Interviewer: The target is an AraC family transcriptional regulator from Eubacteriales: MQKGACSNMDETFMKARAYLAQNYSDPELSLTDLCHYLGFSCSYFSTLFKQKTGLNYSHYITSLRLEQAARLLTDTDDTALSIGYQVGYSAPNYFSRAFKKFYGISPSRYREQNRVPTV

The starting binder is a nanobody: QVQLVESGGGLVQAGASLRLSCAASGSIDKDDYYVMGWYRQAPGKQRELVAAINTLFGPINYADSVKGRFTISRDRAKNMVYLQMNSLKPEDTAVYYCNFYDIEDGEDIESWGQGTQVTVSS

This is the structural model for those sequences.
Amino acid sequence: MQKGACSNMDETFMKARAYLAQNYSDPELSLTDLCHYLGFSCSYFSTLFKQKTGLNYSHYITSLRLEQAARLLTDTDDTALSIGYQVGYSAPNYFSRAFKKFYGISPSRYREQNRVPTV
Amino acid sequence: QVQLVESGGGLVQAGASLRLSCAASGSIDKDDYYVMGWYRQAPGKQRELVAAINTLFGPINYADSVKGRFTISRDRAKNMVYLQMNSLKPEDTAVYYCNFYDIEDGEDIESWGQGTQVTVSS
Repeated sequence: MQKGACSNMDETFMKARAYLAQNYSDPELSLTDLCHYLGFSCSYFSTLFKQKTGLNYSHYITSLRLEQAARLLTDTDDTALSIGYQVGYSAPNYFSRAFKKFYGISPSRYREQNRVPTV
Repeated sequence: QVQLVESGGGLVQAGASLRLSCAASGSIDKDDYYVMGWYRQAPGKQRELVAAINTLFGPINYADSVKGRFTISRDRAKNMVYLQMNSLKPEDTAVYYCNFYDIEDGEDIESWGQGTQVTVSS
């Protein structure tokens, strides 16, 4: 019988991912909120979170927000200002710079390069 | 301040390969991510992204025109970024620039290399 399958911990982490996927657009979302939702102390859970995801909380939430922003840039005509707010940034110029730091190009350049030209 | 030194450009025939290298030095935050990448500028055209890589985690971003032919990679210990360019076409002829971008204390930190010429003849 293989040791190492922990369905309770796997279930807890699945709940963590679902909570973050539903709440990432709240600019006030914090690790403390996640820990309270799951019933853990933050010192214990932050270590476990990094072990399970490979990312600290801050990096994880950043990737959720900016990956969704990239999808919105491709799929909608919403402004970068609107998209920044939709994905949880409270300051539009910080969103554009965070996006560039993550993807290497500005939101407007990303949209230009990833849109299919009208035929 | 981050300084970038490119190498690996040259003149090759269509269908050939080249590998570009970019060495970054200076004040680099080892505990966080930043982005490095390659842009190119052909005569009479605007500078365009070729590839960008988040140097700790996250995405690699390629221009559509190079997907499947070019591969960006990194060596984080050496602060090196590479662009492997396969199946080169005459339309890949350009000056290729290494780029570094980060945000530190609320300010943009951006550096460019001097560029290396890539010429692909038929």

Where do they meet, numbering each chain sequentially?

Designer: On a largely helical patch and an adjoining loop. The target offers positive charges at Arg97, Lys100 and Lys101, and rings at His59, Phe102 and Tyr103. All structures and binding effects here are computed, not measured, and may be mistaken.

Interviewer: Take Y33F/Y34D/N54M. In CDR1, Tyr33 rests against target His59, Lys101 and Phe102, and Tyr34 grazes Lys101. CDR2's Asn54 brushes target Lys101 and Phe102.

Designer: Predicted affinity decreases sharply. No reliable pose emerges, so the contacts cannot single out a mutation.

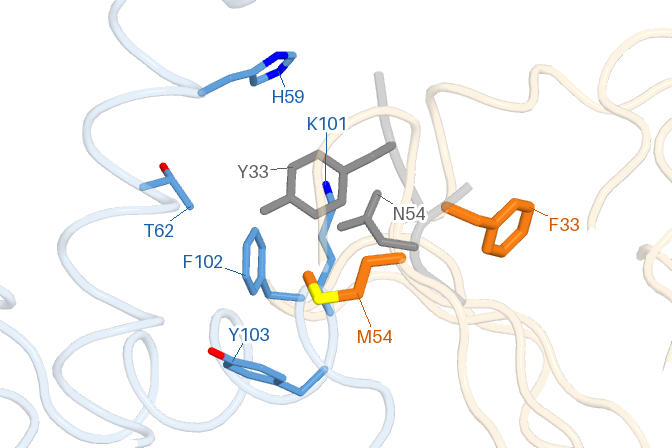
Y33F and N54M overlaid on the baseline pose near target His59, Lys101 and Phe102, with old side chains gray, new ones orange and target residues blue. Dashes in these pictures mark polar contacts in a single prediction; the description keeps to bonds found in a majority of the models.

Interviewer: Y33K/P59G/I103R? Besides Tyr33, this replaces CDR2's Pro59, against target Phe102 and Tyr103, and CDR3's Ile103, against target Arg97 and Lys101.

Designer: There is a large decrease in predicted affinity, and the pose is uncertain. Adding positive charges beside a positive patch plausibly causes repulsion.

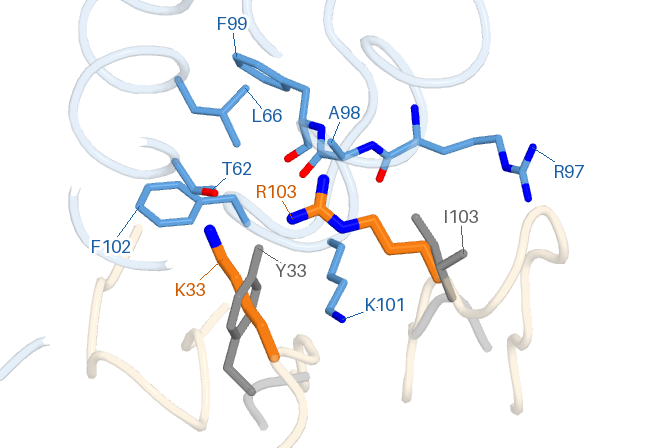
Y33K and I103R overlaid on the baseline pose near target Arg97, Lys101 and Phe102.

Interviewer: Y33L/D108N changes that same tyrosine and CDR3's Asp108, which forms a salt bridge with target Arg97.

Designer: Predicted affinity decreases steeply, with no dependable pose. Leucine lacks the flat ring and asparagine the charge; either could matter.

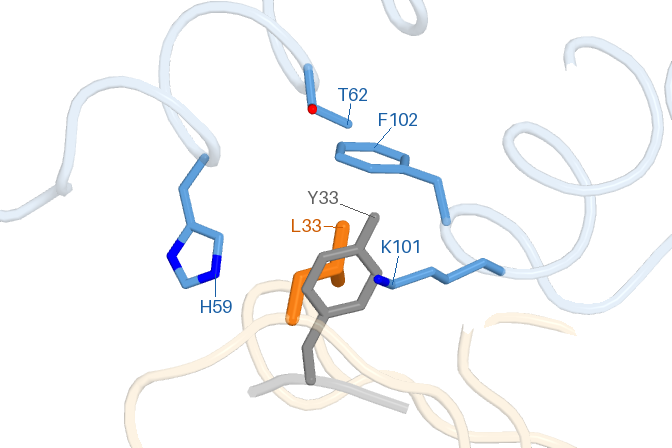
Y33L with target His59, Lys101 and Phe102.

Interviewer: And D29N/I103V/I109V? Ile103 lies against target Arg97 and Lys101, while Asp29 in CDR1 and Ile109 in CDR3 make no lasting contact.

Designer: Predicted affinity increases, and this mutant becomes the baseline. The smaller Val103 keeps both target partners and the other two remain unengaged, so the contacts don't explain the gain.

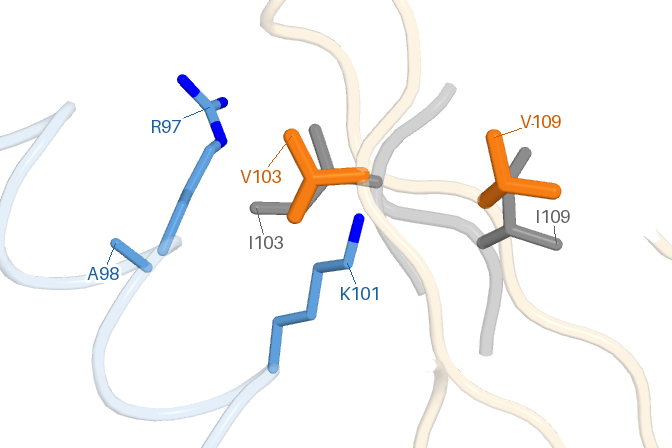
I103V and I109V, with target Arg97, Ala98 and Lys101.

Interviewer: Y33F/P59R alters both binder residues we saw flanking target Phe102.

Designer: Here predicted affinity decreases. Yet Phe33 keeps the tyrosine's partners and adds a backbone hydrogen bond to target Lys101, while Arg59 keeps the proline's and pairs with target Glu67. Perhaps holding a charge against aromatic rings costs more than the salt bridge repays.

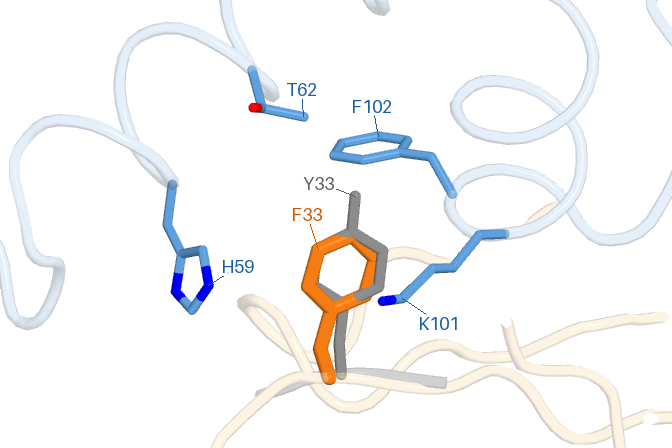
Y33F with target His59, Lys101 and Phe102.

Interviewer: What about N61T/Y101E/D108G? CDR2's Asn61 hydrogen-bonds to the backbone of target Tyr103 and touches Ile105. CDR3's Tyr101 lies along target Lys100 and Lys101, and Asp108 pairs with target Arg97.

Designer: Predicted affinity decreases greatly, and no convincing pose remains. The mutant probably gives up too much at once: an amide, a ring and a charge.

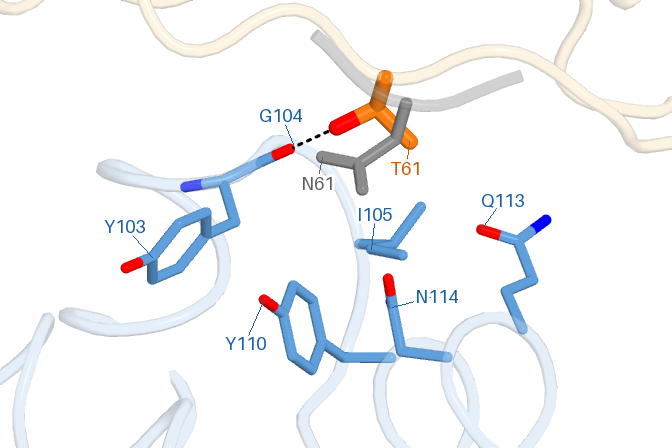
N61T with target Tyr103, Gly104 and Ile105.

Interviewer: D32Q/V103S? CDR1's Asp32 hydrogen-bonds to target His59 and pairs with Lys101, while Val103 touches target Arg97 and Lys101.

Designer: The decrease in predicted affinity is large. Gln32 only skims target Lys101, and Ser103 retains just target Arg97. Loosening the hold on that lysine from two sides is a likely cause.

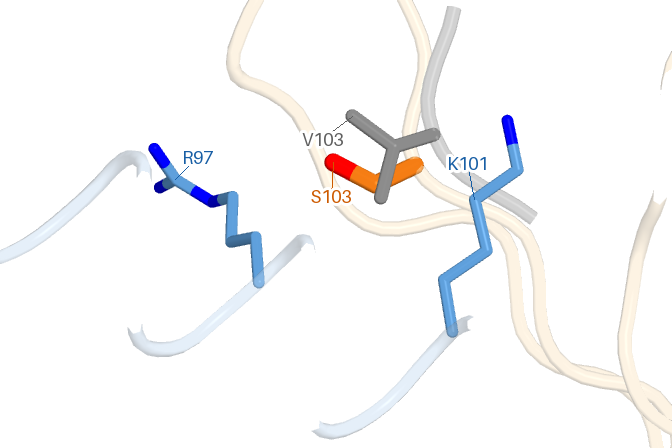
V103S with target Arg97 and Lys101.

Interviewer: Y33Q/Y101E/V103Q replaces three binder side chains packed around target Lys101.

Designer: Predicted affinity decreases heavily, without a trustworthy pose. Lysine has a greasy stem beneath its charged tip, which these polar replacements may cover poorly.

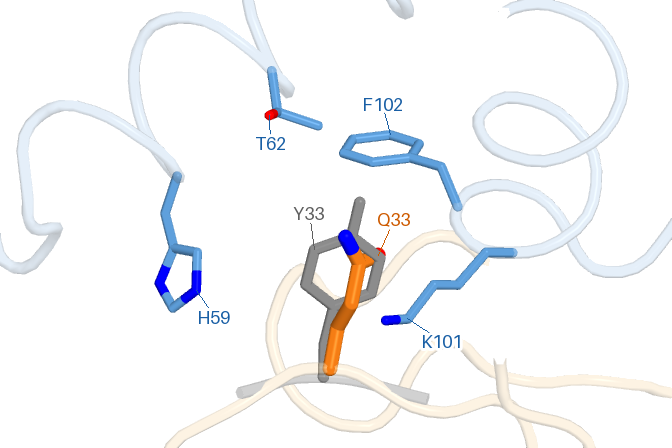
Y33Q with target His59, Lys101 and Phe102.

Interviewer: Consider N54D/Y101R/G106P. Asn54 now touches target Phe102 and hydrogen-bonds to its backbone. Tyr101 lines the target's two lysines, and the backbone of CDR3's Gly106 bonds to target Arg97.

Designer: A steep decrease in predicted affinity follows, with the pose unresolved. Aspartate loses the amide's donor, arginine may repel the lysines, and proline could distort the loop.

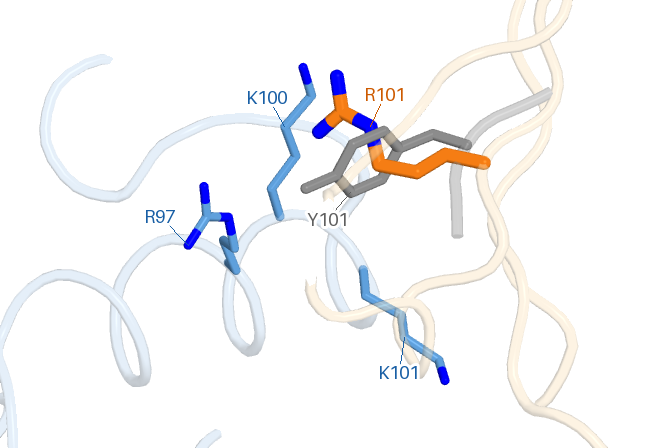
Y101R overlaid on the baseline pose near target Arg97, Lys100 and Lys101.

Interviewer: D32G/Y33F/P59I? Asp32 and Tyr33 both engage target His59 and Lys101, and Pro59 meets target Phe102 and Tyr103.

Designer: Predicted affinity is essentially unchanged, so the baseline stays. Gly32 loses contact, but Phe33 and Ile59 preserve the packing. Binder Leu56 also reaches target Leu55 and His59, and binder Asn61 bonds to target Gln113. Such gains may offset the missing salt bridge.

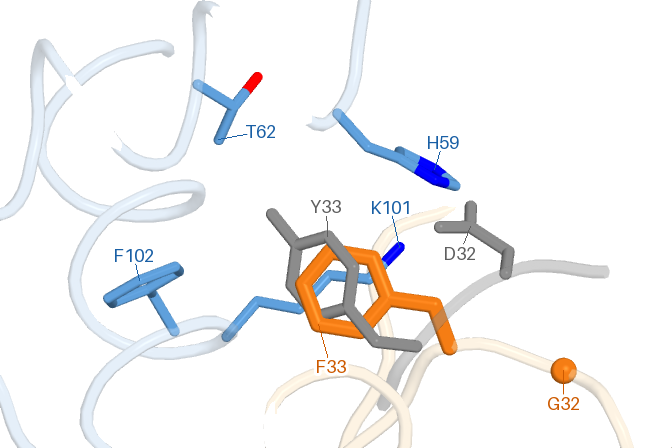
Y33F and D32G with target His59, Lys101 and Phe102.

Interviewer: P59E/N61W replaces the proline against target Phe102 and Tyr103, and the asparagine bonded to that tyrosine's backbone.

Designer: Predicted affinity decreases. Trp61 spreads across target Ile105, Arg109 and Gln113, bonding to the last, but the backbone bond is gone. Glu59 keeps its packing yet sits near target Glu67, where like charges probably clash.

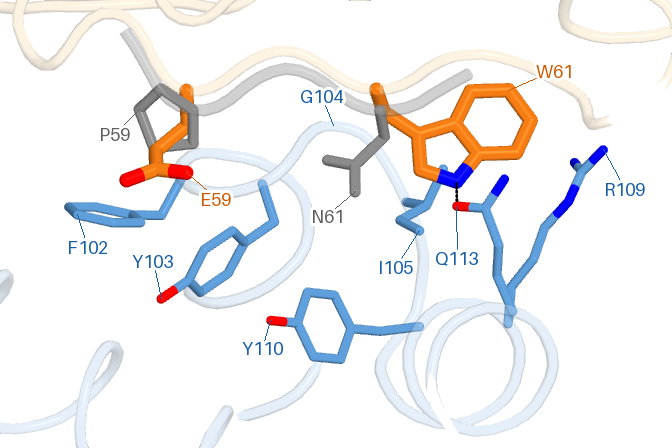
N61W and P59E with target Phe102, Tyr103, Ile105, Arg109 and Gln113.

Interviewer: Y34W/F57V/Y101Q? Tyr34 grazes target Lys101, CDR2's Phe57 covers target Leu55, His59 and Phe102, and Tyr101 lies along the target lysines.

Designer: This brings a decrease in predicted affinity, and the pose moves. Trp34 has no stable partner, Val57 keeps only target Phe102, and Gln101 touches target Gly104 instead. Losing two rings may let the binder slide.

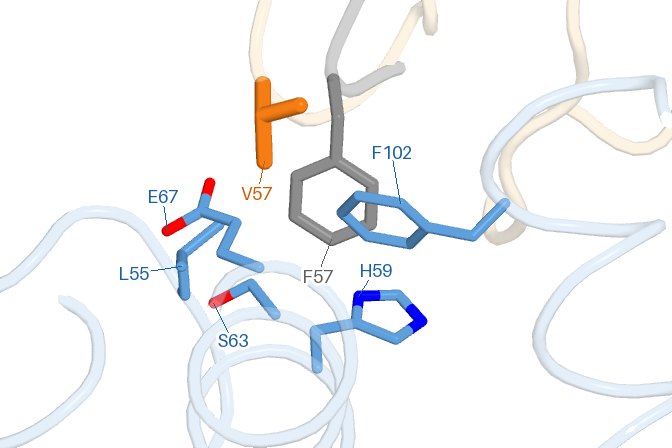
F57V with target Leu55, His59 and Phe102.

Interviewer: Y34F/P59I changes that glancing tyrosine and the proline on target Phe102 and Tyr103.

Designer: Predicted affinity increases, making this the baseline. Phe34 makes no lasting contact, Ile59 lies against both target rings, and binder Leu56 gains target His59. Isoleucine may suit this oily surface better, though neither mutation is isolated.

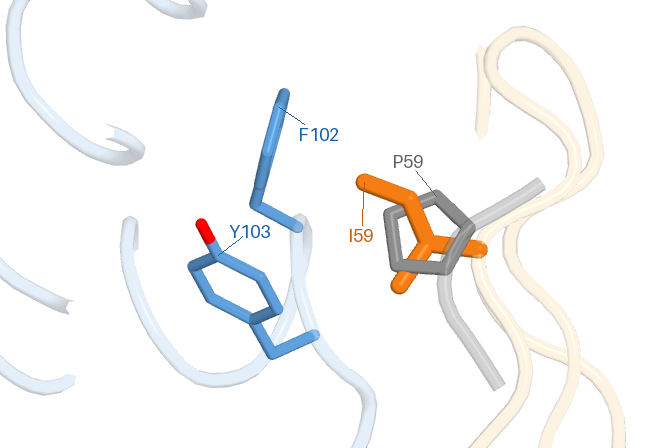
P59I with target Phe102 and Tyr103.

Interviewer: N29D/F34Y/T55V involves three binder residues without stable target partners, two in CDR1 and one in CDR2.

Designer: Predicted affinity holds about level, and the baseline stands. The replacements stay unengaged, though some contacts elsewhere lapse, including binder Glu110's salt bridge. Restoring Tyr34 at no evident cost hints that Ile59 drove the previous gain.

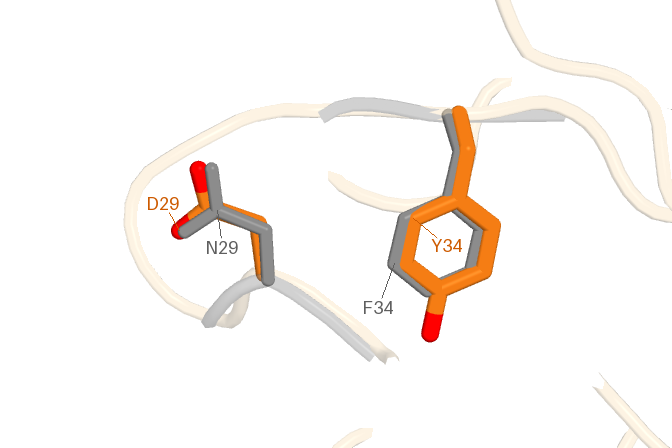
N29D and F34Y, with no target residue close enough to draw.

Interviewer: F57M/D102K? Phe57 now spans target Leu55, His59, Ser63 and Phe102, and CDR3's Asp102 pairs with target Lys101.

Designer: Predicted affinity decreases sharply. Met57 retains only target Leu55, and Lys102 hardly reaches target Lys101. Lost ring packing and a reversed charge probably outweigh the contacts gained by the binder's framework.

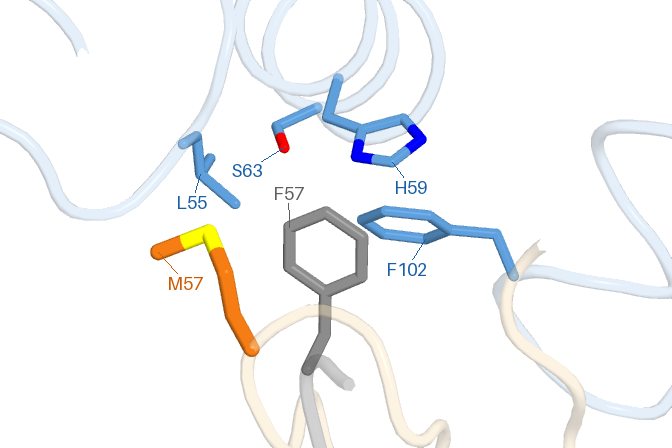
F57M with target Leu55, His59, Ser63 and Phe102.

Interviewer: And D31W/E110D? CDR1's Asp31 brushes target His59, and CDR3's Glu110 pairs with target Lys100.

Designer: Predicted affinity shows a large decrease. Neither replacement holds a contact, and binder Asp32 loses its salt bridge. Aspartate may be too short to reach target Lys100, while the bulky tryptophan could unsettle CDR1.

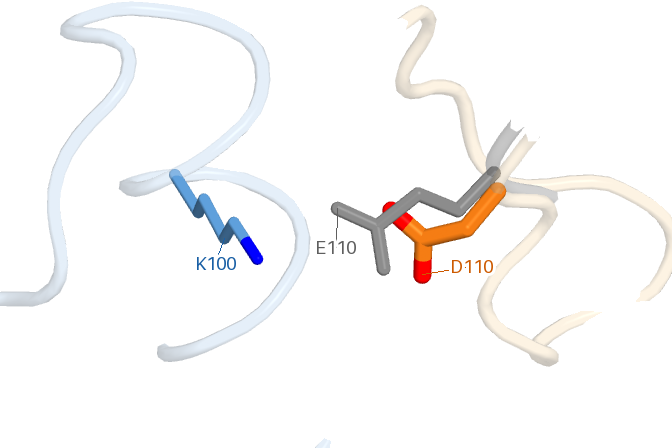
E110D with target Lys100.

Interviewer: Which design comes out best?

Designer: The one carrying D29N/Y34F/P59I/I103V/I109V, with a confidently modelled interface and a large increase in predicted affinity over the start: QVQLVESGGGLVQAGASLRLSCAASGSINKDDYFVMGWYRQAPGKQRELVAAINTLFGIINYADSVKGRFTISRDRAKNMVYLQMNSLKPEDTAVYYCNFYDVEDGEDVESWGQGTQVTVSS

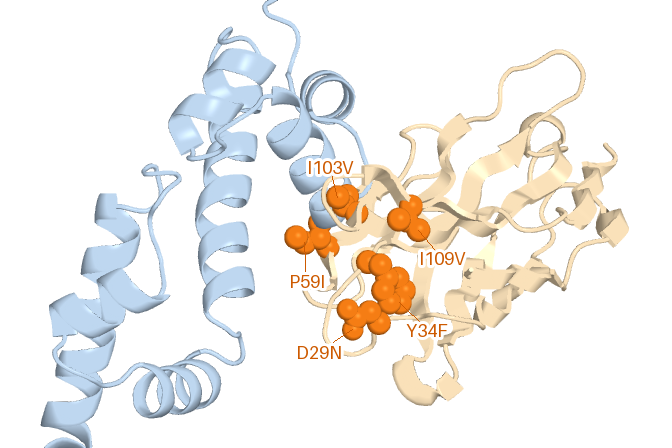
The final complex, with the target pale blue, the binder pale orange and changed side chains as orange spheres.

Interviewer: What does this target want?

Designer: The predictions favor acids and nonpolar packing around its positive patch. Binder Asp32 and Asp102 pair with target Lys101, binder Glu107 and Asp108 with target Arg97, and binder Glu110 with target Lys100. Binder Tyr101 and Val103 lie against those long side chains.

Around the target's His59, Phe102 and Tyr103, they favor rings at binder positions 33 and 57, with Leu56 and Ile59 alongside. Binder Asn54 and Asn61 supply amides that bond to the target's backbone.

They disfavor added positive charge in CDR3, either charge at binder position 59, polar replacements at 103, and removing the contacting rings or CDR3 acids. Every mutant combines mutations, so each preference remains an inference.